Fitting a minibinder to a bacterial acetyltransferase

A protein surface that mixes aromatic rings with charged side chains and exposed backbone poses a chemical problem: a partner must cover the greasy parts while replacing the hydrogen bonds that the polar parts made with water. Here that surface belonged to a bacterial ribosomal-protein-alanine N-acetyltransferase, and the partner was a 64-residue minibinder. All structures and outcomes below reflect a computed view of the interface, not laboratory measurements.

Target sequence: MISLIKLSEEAFTLYRDQILAIEKASFPSPWGARAFLEEARNPVSYLWALRKGEHILGYICFWMFAGEVHLLNIAIHPQHRRQGLGTALLKKMKSFALSQAIEKIYLEVRPSNVAARRFYTKAGFQERGRRKRYYTDTGEDAIVMSLELFDRSESRAERCGAAGMTFSTSEAQKDFEVSKKRIDLPF

Starting binder: MRGRFFGGSMSAKLLFRFSKDFPPEIKEAFFRMIKAARNNDDEDYAEAKREFLELVEEFEEENQ

Computed backbone of the complex, before any changes:
């Protein structure tokens, strides 16, 4: 059974080596233990992991501030990629954001990271602009992408029971057992 | 340490989470933190975080 857990300082410490190994396998400039501990302590930060038994399958880190969510980090264990786990993490973040009346979710991605851009587009994110020379290692611009939780289809959400938006729980049971056969990419 | 980090006032927590009327400098400091985190720049992250938290504390005090 796959569980979604909060990575408190204690939980991060327990799974430290697994998390750092996934991070190193996923990014050219991986976070170190200090960065993860900072997020575990940060009141605007949400650091969650997918766990099966004693194994970490992936994690997500996002910030919630001023009515917005900002996705900072998402990674899946290399041996568990392309099994819908990254999509499941995004869905959990989106459901939580919706439950908190968040209007928009933002992220930045490298133009050269075509796989991540495709993954986010498939998840409903749209490109909104660029931040010039955002990435200091390569000098690349960042592509800013956003997901509108209440765009022009806001009327549809109201018709579909926005006041009783309990349907986020209608997916809870299936989120982990039906790990969809979607292609998830390392980030 | 008591009440310095968003946990000191319930109204400050609600204001921080849901208000859109923050001073521009707070939002700018927040975006600098994001950029530092995405670039794995520990020194700039620590500096940006310190500035952000100081500005939020000042904002909370002014709205008491």
């Amino acid at each position: 059974m796959i569980s979604l857990i909060k990575l408190s300082e204690e939980a991060f410490t327990l799974y430290r080596d697994q998390i750092l190994a996934i991070e190193k396998a996923s990014f050219p400039s991986p976070w170190g233990a200090r960065a993860f501990l900072e997020e575990a302590r940060n009141p605007v930060s949400y650091l969650w992991a997918l766990r099966k038994g004693e194994h970490i399958l992936g994690y997500i880190c996002f910030w919630m501030f001023a009515g917005e969510v900002h996705l900072l980090n998402i990674a899946i264990h290399p041996q568990h990629r392309r099994q819908g786990l990254g999509t499941a993490l995004l869905k959990k973040m989106k459901s939580f954001a919706l439950s908190q009346a968040i209007e928009k979710i933002y992220l930045e991605v490298r133009p050269s990271n075509v796989a991540a851009r495709r993954f986010y587009t498939k998840a409903g994110f749209q490109e909104r602009g660029r931040r010039k020379r955002y990435y200091t290692d390569t000098g690349e611009d960042a592509i800013v992408m956003s997901l509108e939780l209440f765009d022009r289809s806001e009327s549809r959400a109201e018709r579909c029971g926005a006041a009783g938006m309990t349907f986020s729980t209608s997916e809870a049971q299936k989120d982990f057992e039906v790990s969809k056969k979607r292609i998830d990419l390392p980030f | 340490m008591r009440g310095r980090f968003f946990g000191g006032s319930m109204s400050a927590k609600l204001l921080f989470r849901f208000s859109k009327d923050f001073p521009p400098e707070i939002k700018e400091a927040f975006f600098r933190m994001i950029k530092a985190a995405r670039n794995n720049d520990d020194e700039d992250y620590a500096e940006a975080k310190r500035e952000f938290l100081e500005l939020v504390e000042e904002f909370e005090e002014e709205n008491q």

In each round, a script made substitutions in the best binder so far, called the parent.

Round 1 introduced S19K in helix 1, F22I in the following loop and I34K in helix 2. The starting design had no reliable placement on the target, so the old residues' contacts were unknown. Predicted affinity rose sharply, and the variant became the parent. Binder Lys34 lay against target Trp63, His70 and Glu108, with a hydrogen bond to the histidine and a salt bridge to the glutamate; the other two new residues only grazed the target. Lysine's hydrocarbon stem and charged tip plausibly suited rings bordered by an acid, although its contribution was not isolated.

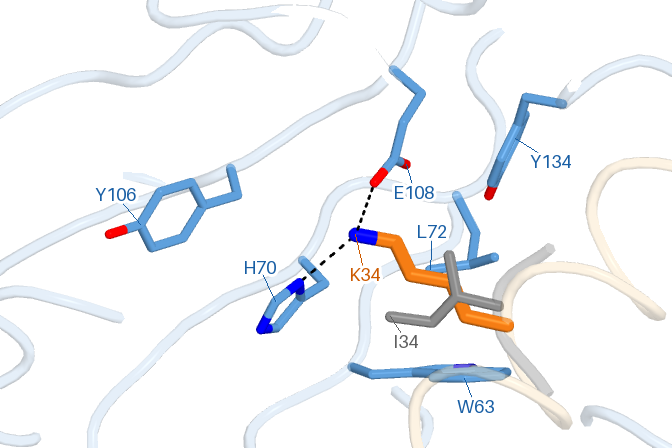
I34K beside target Trp63, His70 and Glu108, with the old side chain gray, the new one orange and target residues blue. These views use one predicted model apiece and draw its polar contacts as dashes; the text goes by what most predictions agree on, which may be fewer bonds.

Round 2 combined F16T in helix 1 with D42Q and K49A in helix 3. Binder Phe16 had brushed target Gly67, Asp42 had rested on target Arg34, and Lys49 had touched target Asn42 while bonding to both the carboxylate and backbone of target Glu38. The variant ranked worse. Thr16 and Gln42 of the binder made only glancing contact, and Ala49 had no lasting partner. Giving up complementary charges probably contributed.

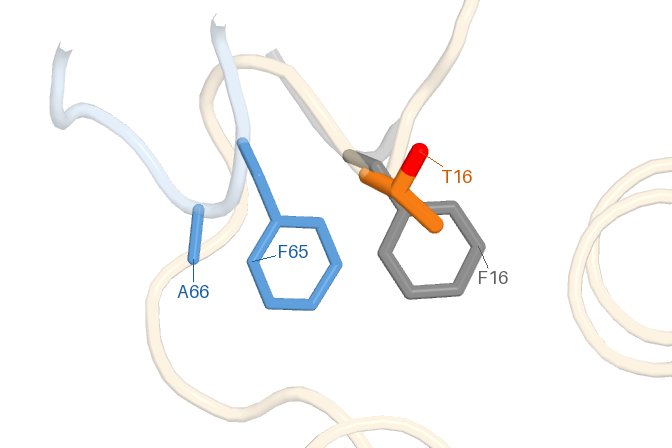
F16T near target Phe65 and Ala66.

Round 3 made K13P and R17G at helix 1 positions without steady contacts, and M33L where helix 2 met target Trp63. Predicted affinity fell steeply. Binder Leu33 still met that ring and Gly17 formed a backbone hydrogen bond with target Gly67, but the binder shifted, and its Tyr45 lost hydrogen bonds to target Glu39 and Asn42. Proline and glycine both tend to destabilize helices, which may explain the movement.

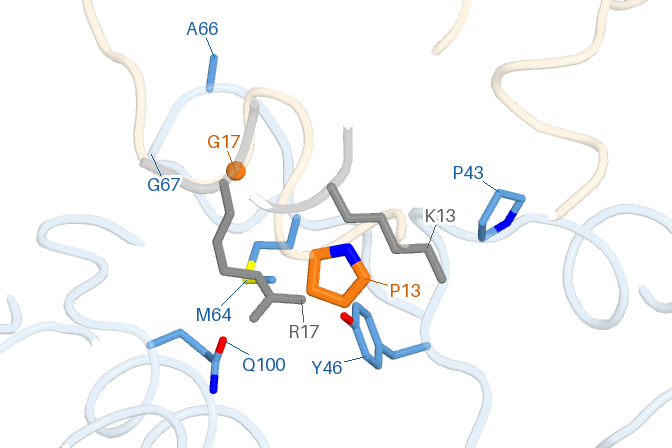
R17G and K13P with target Pro43, Met64, Ala66 and Gly67.

Round 4 tested A37W alone. This helix 2 alanine had sat against target Trp63, its backbone hydrogen-bonded to target Trp31. The substitution was predicted to impair binding severely. The new indole reached target Trp31, Trp63, Leu72 and Asn73 and hydrogen-bonded to Glu39, but binder Lys34 lost its packing against target His70, and binder Arg38 rearranged its bonds. The bulky ring apparently gained contacts at its neighbors' expense.

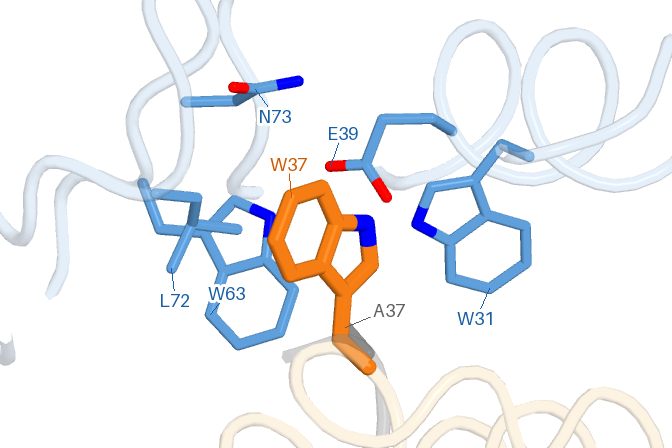
A37W among target Trp31, Glu39, Trp63, Leu72 and Asn73.

Round 5 placed one substitution in each helix: F16Y, N39P and L53I. Binder Phe16 had skimmed target Gly67, Asn39 had hydrogen-bonded to target Tyr134 and Thr136, and Leu53 had leaned on target Pro43. Predicted affinity was much lower. Binder Tyr16 bonded to the backbone of target Ala101 and Ile53 retained the leucine's partner, but Pro39 kept none of the asparagine's hydrogen bonds. Proline cannot donate such bonds, making it the likeliest cause among the three.

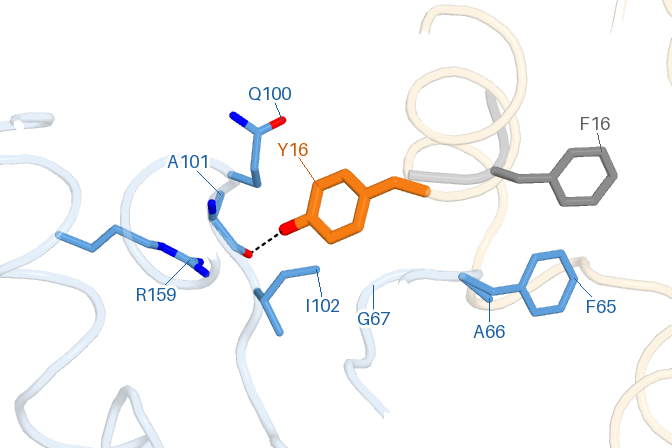
F16Y near target Gly67 and Ala101.

Round 6 brought F31L and K35L into helix 2 and F52L into helix 3. On the target, the first position had contacted Arg131, the second Tyr134, and the third Val44 and Phe65. This design ranked far worse. It could no longer be placed reliably, leaving no new contacts to interpret. Trimming three supports at once may have removed too much packing.

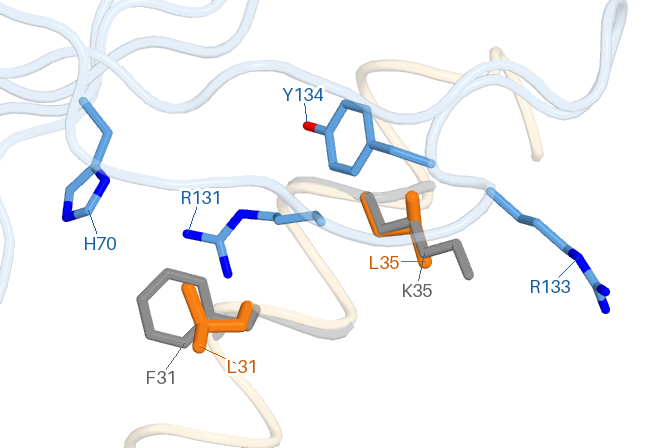
K35L and F31L with target His70, Arg131, Arg133 and Tyr134.

Round 7 joined R17E and F31Y to F52L. Binder Arg17 had lacked a steady partner, Phe31 had lain against target Arg131, and Phe52 had covered target Val44 and Phe65. Predicted affinity fell. Binder Tyr31 added contact with target His70, but Leu52 reached only target Phe65. The binder shifted, losing further helix 3 contacts with target Glu38, Asn42 and Pro43. Leucine may have been too small to replace the ring, though it was never tested alone.

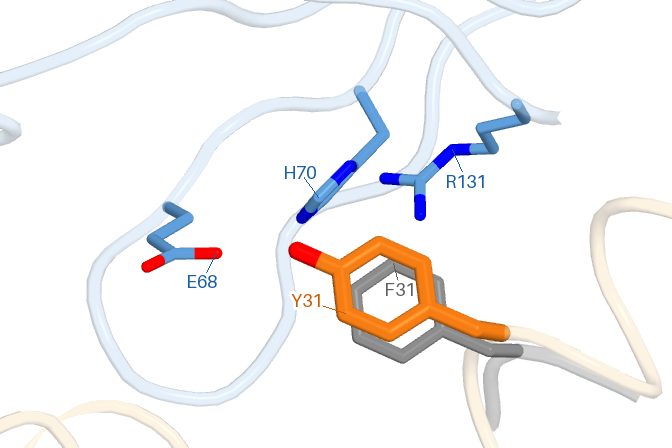
F31Y beside target Glu68, His70 and Arg131.

Round 8 made the single substitution L15Q, at a helix 1 position with no persistent target contact. It was predicted to improve binding and was carried forward. The glutamine had no persistent contact either, so the contacts did not explain the gain.

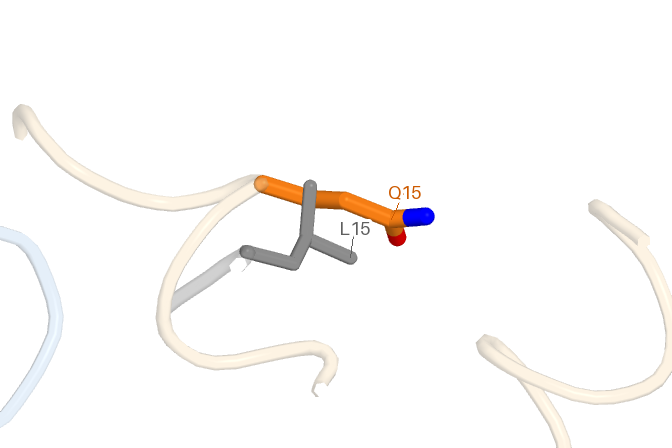
L15Q, with no target residue close enough to be drawn.

Round 9 combined G3F in the opening loop, F16T and R38Q. In this parent, only Arg38 of the three had engaged the target, reaching from helix 2 to lie against target Leu72 and Tyr134 and hydrogen-bond to Tyr135 and the backbones of Leu72 and Glu108. Predicted affinity was higher, and all three substitutions entered the parent. Binder Gln38 kept the packing and bonded to target Tyr134. Elsewhere, binder Met10 and Gln15 gained hydrogen bonds to the backbones of target Pro43 and Met64, respectively. Phe3 and Thr16 of the binder found no steady partners, so the benefit may have come from better seating overall.

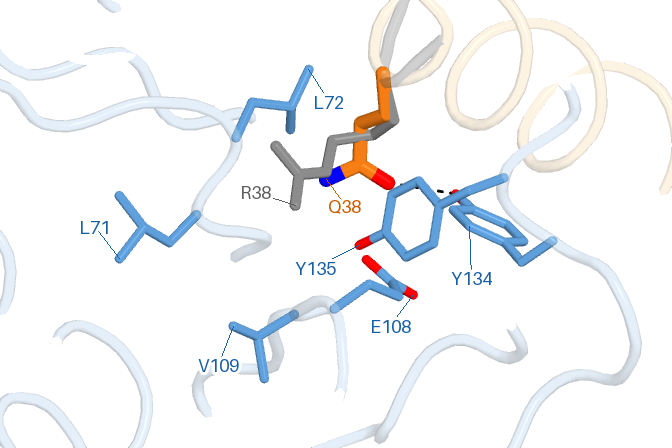
R38Q among target Leu72, Glu108, Tyr134 and Tyr135.

Round 10 tried R17T and K20E, at helix 1 positions without regular contacts, together with L53M, where leucine had touched target Pro43. The variant ranked worse. Methionine preserved that contact, and threonine just reached target Ala66 and Gly67. The contacts offered no clear explanation, although the binder had become more negative.

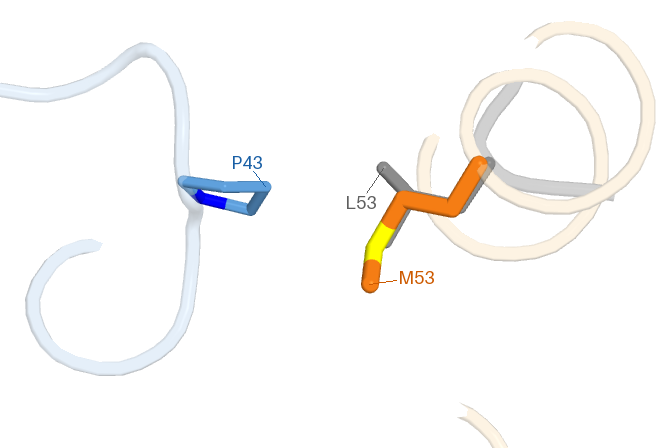
L53M beside target Pro43.

Round 11 introduced R2L in the opening loop, R17T and F31E. Neither arginine had held on to the target, and binder Phe31 by then only brushed target Arg131. Predicted affinity was lower. Binder Glu31 formed a salt bridge with that arginine but also sat near target Glu108, and packing elsewhere showed both gains and losses. Repulsion between the acids may have offset the new ion pair.

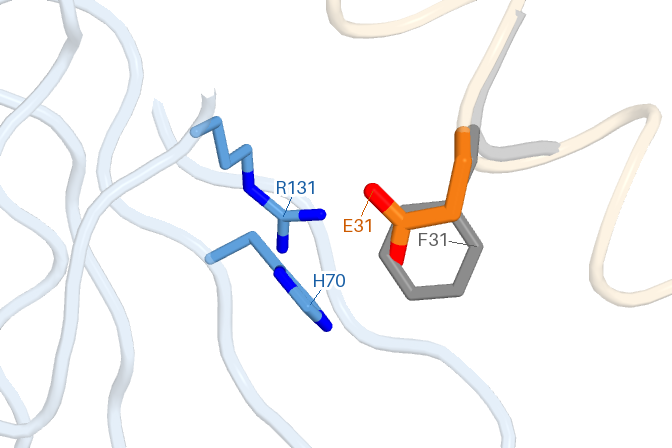
F31E near target His70 and Arg131.

Round 12 tested F59W, at a helix 3 position with no steady partner. Predicted affinity fell. The tryptophan found no partner either. Despite some added packing elsewhere, binder Ser9 and Met10 lost backbone hydrogen bonds to target Pro43, and binder Gln15 lost its bond to target Met64. The larger ring presumably acted indirectly.

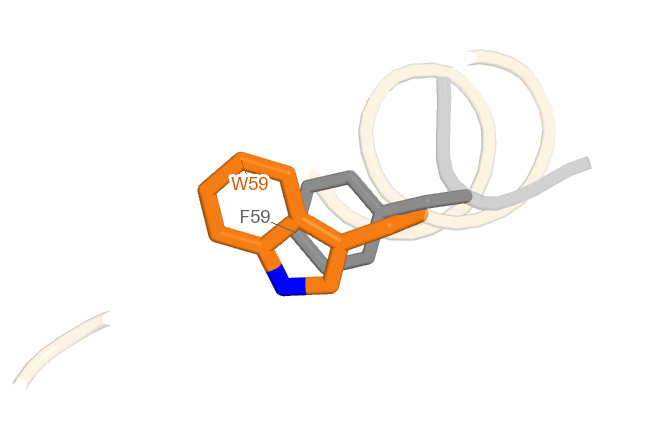
F59W, with no target residue near enough to be shown.

Round 13 combined F18L in helix 1, the reversion Q38R and N40E in the loop after helix 2. Binder Phe18 had covered target Phe65 and Ala66, Gln38 had bonded to target Tyr134, and Asn40 had bonded to target Ser29 and Pro30 while resting on Trp31. Together they were predicted to impair binding. The arginine recovered its earlier hydrogen bonds, but the leucine lost target Ala66, and the glutamate kept none of the asparagine's bonds. Unlike an amide, a carboxylate cannot donate to backbone carbonyls, which plausibly mattered here.

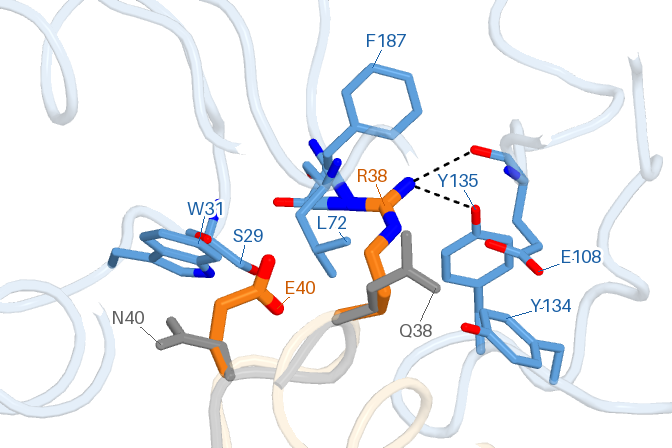
Q38R and N40E with target Ser29, Trp31, Leu72, Glu108, Tyr134 and Tyr135.

Round 14 made F5I in the opening loop, with E43K and K49A in helix 3. Binder Phe5 had rested on target Pro43, Glu43 had grazed target Arg34, and Lys49 had paired with target Glu38. The design ranked worse. The isoleucine merely brushed target Arg41, and the other two positions lost contact. Both variants containing K49A had thus ranked below their parents, suggesting, without proving, that the salt bridge was useful.

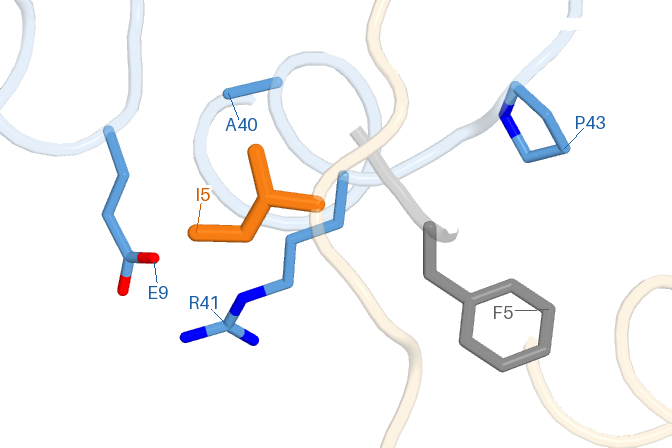
F5I near target Ala40, Arg41 and Pro43.

Round 15 combined R4W in the opening loop, K19A and A37S. Binder Arg4 had lacked a partner, Lys19 had stretched over target Ala66 and Gly67 to bond with the Ala101 backbone, and Ala37 had contacted target Trp31 and Trp63. Predicted affinity was lower. The new tryptophan made no lasting contact, and the serine lacked the bond to target Trp31. Helix 1 gained backbone bonds to target Ala66 and Gly67 but lost those previously made by binder Gln15 and Lys19, apparently an unfavorable trade.

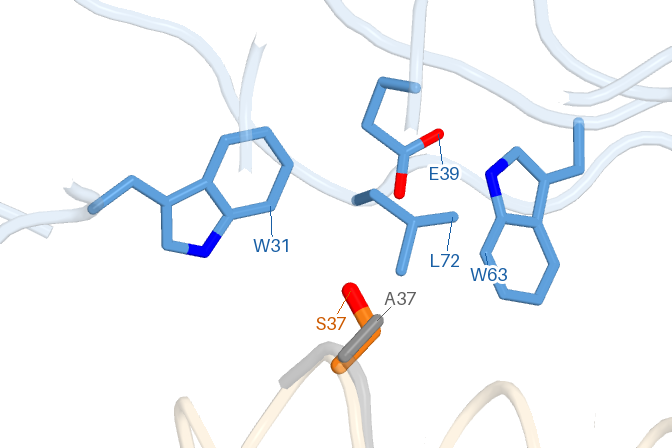
A37S among target Trp31, Glu39, Trp63 and Leu72.

The best design came from round 9. It carried G3F, L15Q, F16T, S19K, F22I, I34K and R38Q, had a confidently modelled interface, and ranked far better than the start.

Final binder: MRFRFFGGSMSAKLQTRFKKDIPPEIKEAFFRMKKAAQNNDDEDYAEAKREFLELVEEFEEENQ

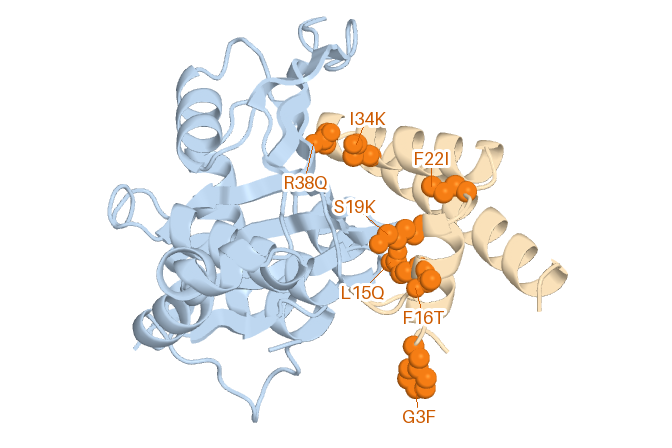
The final complex, with the target pale blue, the binder pale orange and side chains that differ from the start as orange spheres.

Overall, the predictions favored a hydrophobic center, with binder Phe18, Ile22, Ile26, Phe30, Met33 and Phe52 covering target Trp63 and Phe65, and a small alanine at binder position 37. They favored lysines at binder positions 34 and 49, opposite target Glu108 and Glu38, and at 19, reaching the target backbone. Around this center they favored hydrogen bonds from the binder's opening loop, its Tyr45, and neutral amides at positions 15, 38, 39 and 40. Most of these preferences rested on grouped substitutions or modelled contacts alone. The predictions disfavored tryptophan at binder positions 37 and 59 and, less certainly, proline or glycine within the helices, leucine at 52, and acids at 31 or 40.